Editing a nanobody against a Rickettsia recombinase

The target is a tyrosine-type recombinase/integrase from an unclassified Rickettsia, or possibly one domain of it: MKVSNLKLVRTALKKRAAPQMQDFFLLLIHTAENLAPLLSMAWEDIDWRNKIWNIPGTKKEKSRSLFLTDEAMEILSRRKQKSNNQWVFPARSGSGHTVQPNPTLDKIIEETGLKHLTFDILSKAMEKLLESLRASIKIL

The starting binder is a 115-residue nanobody: QVQLQESGGGLVQPGGSLRLSCAASGSIDSFYFVGWYRQPPGKQREWVATIYNNGKIDYADSVKGRFAISRDNAKNTVYLQMNDLKPEDTAVYYCNAFYNNNDSWGQGTQVTVSS

Backbone model:
């Protein structure tokens, strides 16, 4: 994704998205992770001392650990301060259902005119920068 | 584990001022956030103000314009300046910090606003 298009997306998020959805989309971008792990992100999975997200395994994927950028930690800090729930992104109704990001993506597409925008494109927006940063940390 | 100690509470008349202090047993430079909560008599604890490690500050609507949170990293202390105090501000005030997977609370300091 071009830097100019990423700036348009950030501006559109501020204009069109509810606060929780702004945080969700910014974390998608700054973690370069898939949608499903992010929807189910739990506070217990965050190692604040080491700035690591311990992503639980599924029947198809092994567990893994991911370095979190300062930008991701800032978002998580604001959400943590206000949280009374085990989930980073709790369901709106409190029934345990995760948030629904699709309507917000549609608003961002409408606002930016980026008709090809997908969650996969957003999650890959900073992928190469994050891979380089995370590789240098792993050596430790 | 970091320990927090509040001070500066007391009895004050309506319209008066107090400054609360929250002294930390260690460096506050790396706290993700530090904030103030209060528990009015017979009520649930409620959030008052928070300062984040990037310097951003949030206030509860009921105290905006009257209270100011600040920090002094050299003294490892966070302050709550409370001006134009009202009887509704009467509560035990608690300092709270989040650091290295730990959620630390002070013991509280009583603020009483009464004529």

The site on the target combines a loop, which includes Trp48 and Arg49, with a helical stretch presenting Met73, Glu74, Ser77, Arg78, Lys80, Gln81 and Lys82. Residues are numbered sequentially along each chain, not by an antibody scheme. None of these binders has been made or tested, so all structures and binding effects are predictions. Each design edits the current lead, initially the starting nanobody.

The first design, F98L in CDR3, places far below the current lead in predicted binding. The binder's Phe98 rests against the target's Trp48 and Lys80, and with leucine there, no reliable complex emerges. Leucine is still hydrophobic, but it probably cannot replace the ring's broad, flat surface.

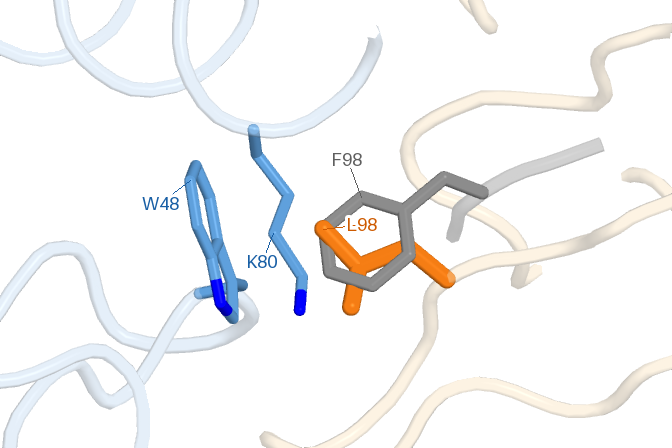
F98L beside target Trp48 and Lys80, with the old side chain gray, the new one orange and target residues blue. Here and below, any dashes link polar atoms that lie close in one sampled model; the discussion ignores those that don't recur across predictions.

Next comes Y52Q in CDR2, which as modeled severely impairs binding. The binder's Tyr52 lies across Ser77, Arg78 and Gln81 of the target helix, whereas the glutamine variant has no clear placement. Glutamine can form hydrogen bonds, but likely covers this patch less well.

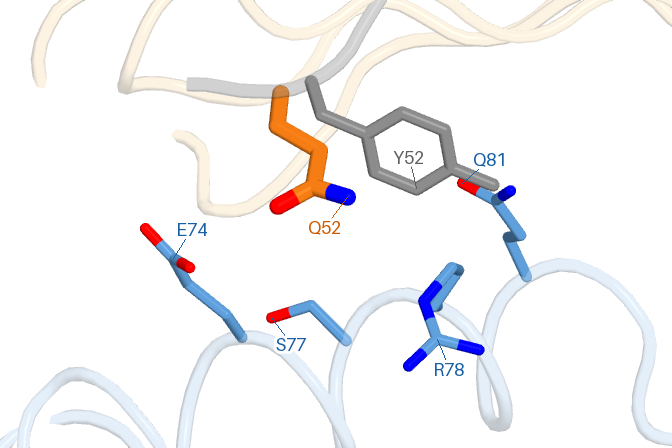
Y52Q with target Glu74, Ser77, Arg78 and Gln81.

Judged against the current lead, the CDR2 edit K56Y has a far firmer predicted hold. Lys56 forms a salt bridge with the target's Glu74. Tyrosine gives that up and finds no consistent partner, while the binder's Asn54 now touches Glu74. These contacts do not readily explain so large a gain. K56Y is carried forward.

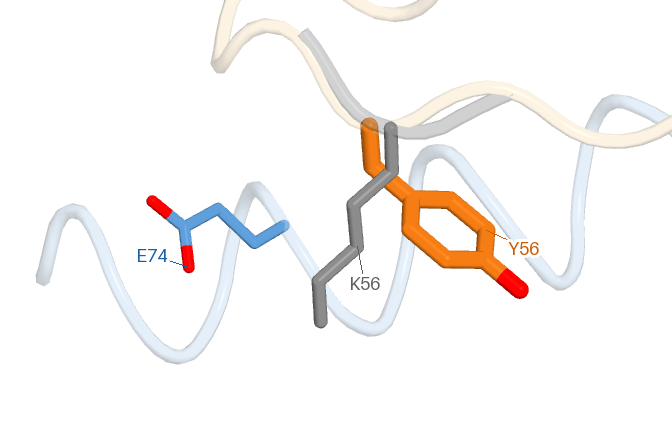
K56Y with target Glu74.

For Y52R, the computed outcome is a large loss of binding. Tyrosine's fit against the target helix gives way to an uncertain binding position. Arginine removes the ring and would bring positive charge near the target's Arg78, and either could be responsible.

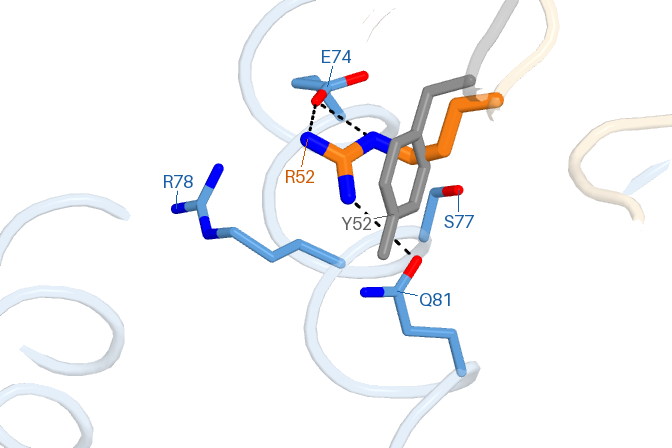
Y52R near target Glu74, Ser77, Arg78 and Gln81.

With F98R, the nanobody is expected to bind far less avidly. Arginine can stack on tryptophan, but no convincing arrangement replaces the contacts of Phe98 with the target's Trp48 and Lys80. Repulsion from that lysine may add to the cost of losing the ring.

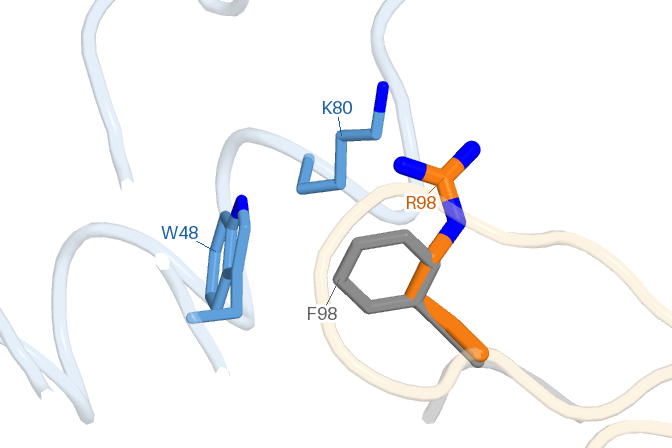
F98R overlaid on the earlier design's pose, with target Trp48 and Lys80.

For F98Y, the predicted verdict is strongly detrimental. Tyrosine keeps the ring and adds only a hydroxyl, yet the binder can no longer be placed with confidence. Perhaps the space by the target's Trp48 and Lys80 has no room for that group, or no partner for it.

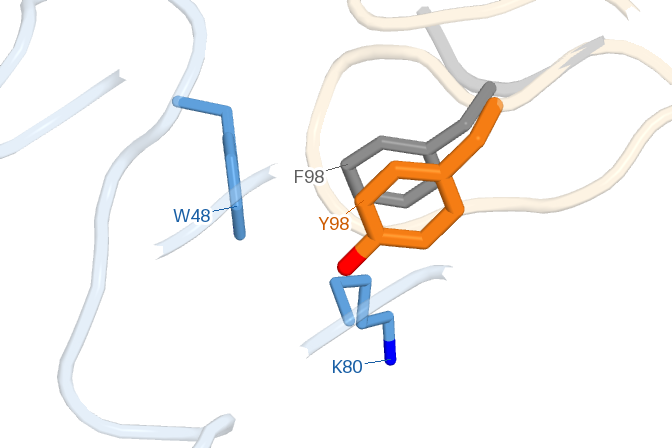
F98Y overlaid on the earlier design's pose, beside target Trp48 and Lys80.

N101R, also in CDR3, ranks far below the current lead in computed binding. Asn101 nestles against the target's Trp48 and hydrogen bonds to its backbone, while the arginine variant yields no dependable complex. A short amide plausibly suits a distance that arginine overshoots.

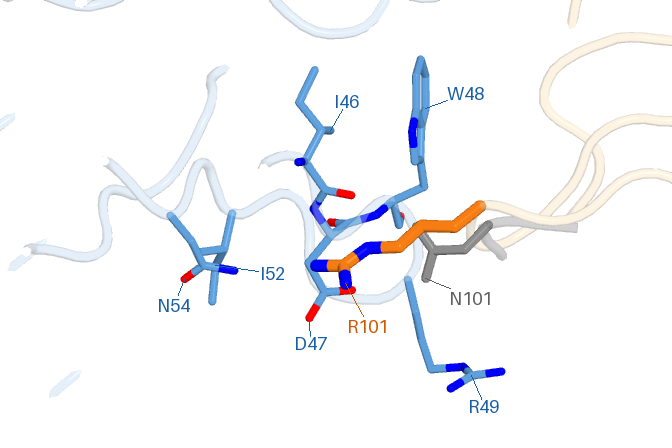
N101R overlaid on the earlier design's pose, with target residues including Asp47, Trp48 and Arg49.

Modeling F33A in CDR1 suggests that it greatly weakens binding. In the current lead, Phe33 covers the target's Ser77, Lys80 and Gln81. With alanine the binding mode is unresolved, presumably because a lone methyl group leaves a gap against the helix.

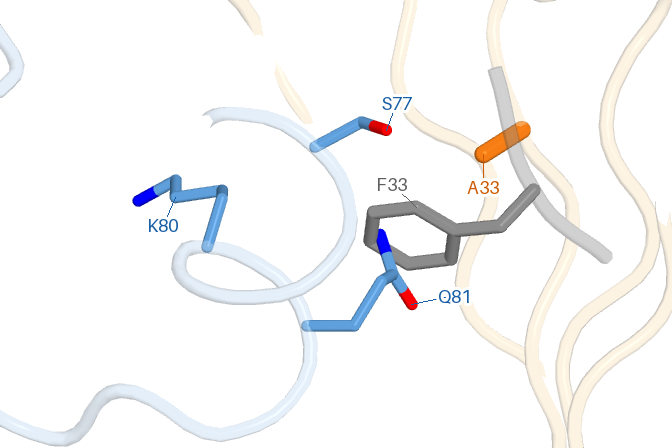
F33A with target Ser77, Lys80 and Gln81.

F98L, this time on top of K56Y, has a far looser predicted hold than the current lead. Taking the ring away from the target's Trp48 and Lys80 again leaves no trustworthy complex, so the gain at position 56 does not appear to compensate.

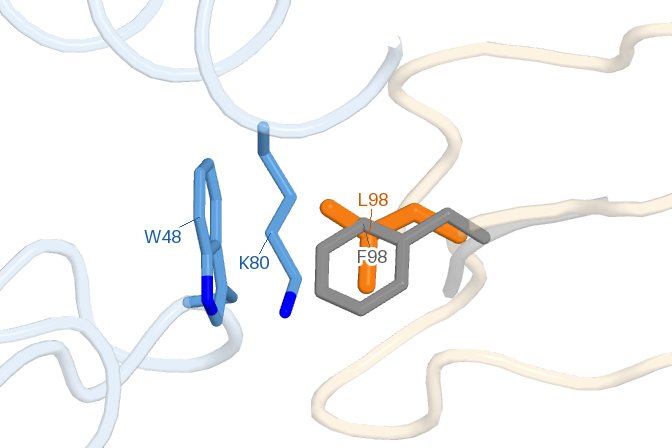
F98L shown with target Trp48 and Lys80.

The predicted outcome of N54F in CDR2 is an improvement in binding. The binder's Asn54 touches only Glu74 on the target, while phenylalanine keeps that contact and also reaches Arg78. Its ring may sit well along the hydrocarbon portions of these charged side chains. N54F joins K56Y in the current lead.

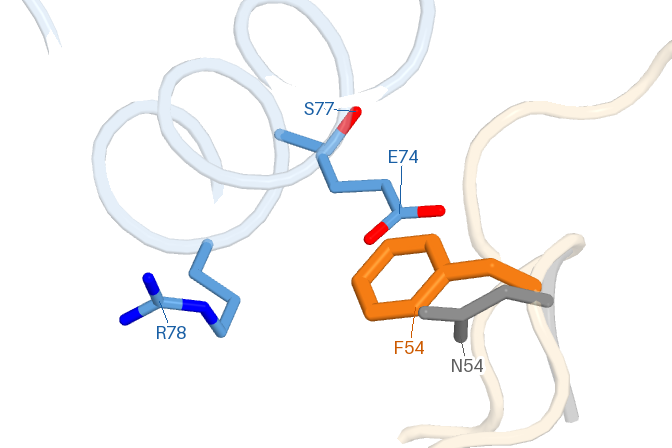
N54F with target Glu74, Ser77 and Arg78.

With F54S, the nanobody is expected to bind about as well as before. Serine loses the ring's contact with the target's Arg78 but hydrogen bonds to Glu74. A small polar group can apparently do as well here by different means, so bulk is not required. The current lead keeps Phe54.

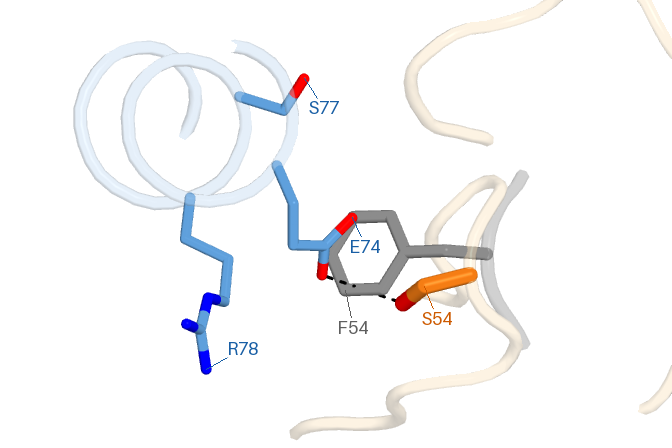
F54S beside target Glu74, Ser77 and Arg78.

The computed verdict on F98I is heavily detrimental. Phenylalanine's fit against the target's Trp48 and Lys80 is lost, with no well-defined alternative. Isoleucine branches close to the backbone and, like leucine, has no flat face, which suggests that hydrophobicity alone is insufficient.

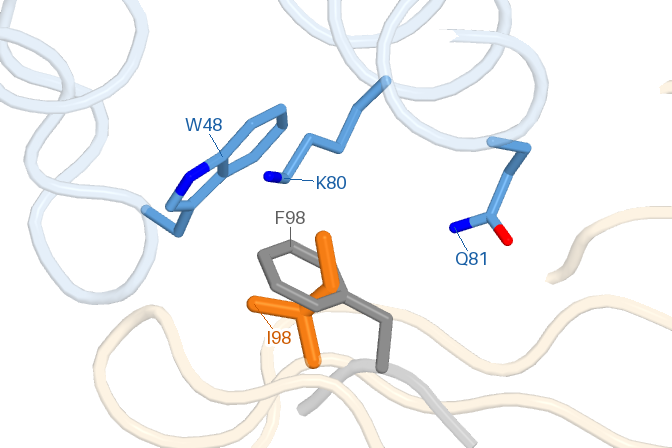
F98I with target Trp48, Lys80 and Gln81.

Y52E lands far below the current lead in predicted binding. Glutamate could in principle pair with the target's Arg78, but no credible complex forms. Neutral, positive and negative replacements all fare badly, pointing to the lost tyrosine surface across target Ser77, Arg78 and Gln81 as the likely common cause.

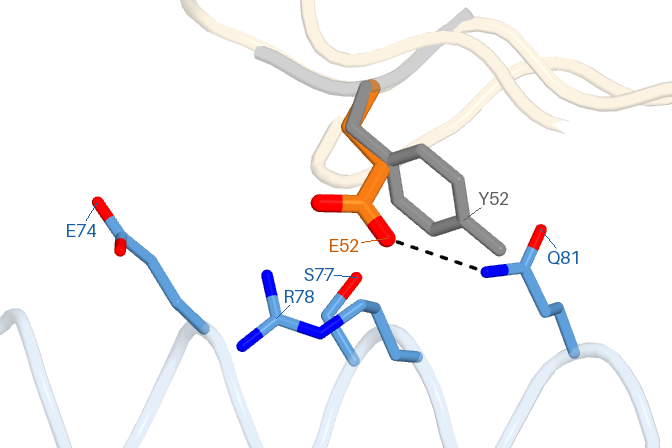
Y52E beside target Glu74, Ser77, Arg78 and Gln81.

When F98H is modeled, it appears to impair binding sharply, leaving the nanobody's placement in doubt. Histidine is aromatic, but smaller and more polar than phenylalanine. The target's Trp48 and Lys80 seem to call for both the shape and the nonpolar character of a plain phenyl ring.

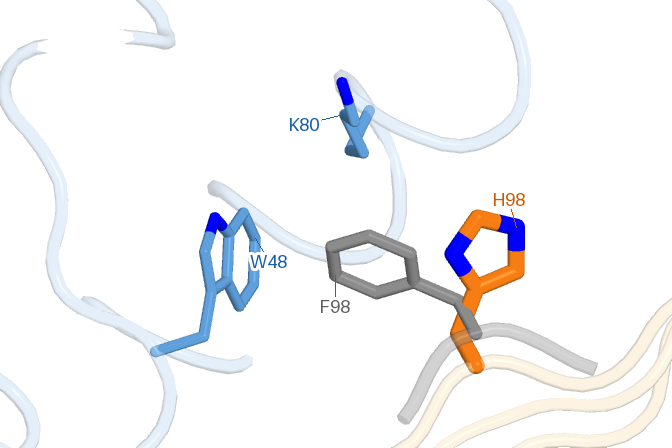
F98H overlaid on the earlier design's pose, near target Trp48 and Lys80.

Compared with the current lead, the F54P variant has a looser predicted hold. Proline still touches the target's Glu74 but loses Arg78, and a new hydrogen bond from the binder's Tyr52 to the target's Gln81 does not make up the difference. Proline offers neither phenylalanine's reach nor serine's hydrogen bond, which may explain the drop. Phe54 stays.

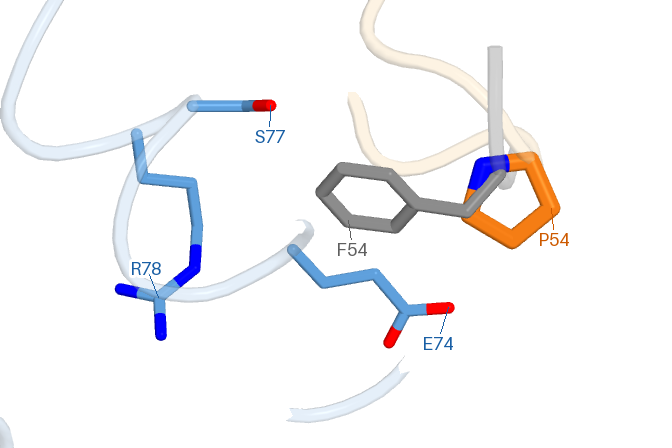
F54P with target Glu74, Ser77 and Arg78.

The best design overall is K56Y/N54F: QVQLQESGGGLVQPGGSLRLSCAASGSIDSFYFVGWYRQPPGKQREWVATIYNFGYIDYADSVKGRFAISRDNAKNTVYLQMNDLKPEDTAVYYCNAFYNNNDSWGQGTQVTVSS

It is predicted to bind far better than the starting nanobody, with moderate confidence in the modeled interface. In this complex the binder's Tyr56 does find a partner, joining Tyr52 and Phe54 around the target's Arg78.

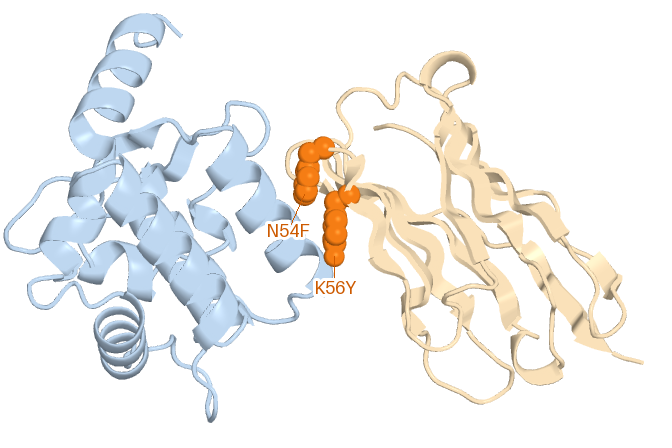
The whole final complex, with the target pale blue, the binder pale orange and the K56Y/N54F side chains as orange spheres.

Against this target, the predictions favor a largely aromatic binding face supported by hydrogen bonds. At the target loop, that means phenylalanine at binder position 98 against Trp48 and the helix's Lys80, with the binder's Asn101 bonding to the Trp48 backbone. Along the helix, it means the binder's Phe33 and Tyr52 over Ser77 and Gln81, and tyrosine rather than lysine at 56. Binder position 54 is more flexible, accepting either a ring that spans the target's Glu74 and Arg78 or a serine that bonds to Glu74.

Other modeled contacts remain unprobed by edits. The binder's Tyr32 meets the target's Trp48 and Met73, its Asn100 touches Arg49, its Tyr37 and Thr50 hydrogen bond to Gln81, and its Asp58 forms a salt bridge with Lys82.

The predictions argue against replacing the binder's Phe98, even with tyrosine or histidine, and against trading Tyr52 for a flexible polar or charged side chain. They also disfavor alanine at 33, arginine at 101 and, less strongly, proline at 54.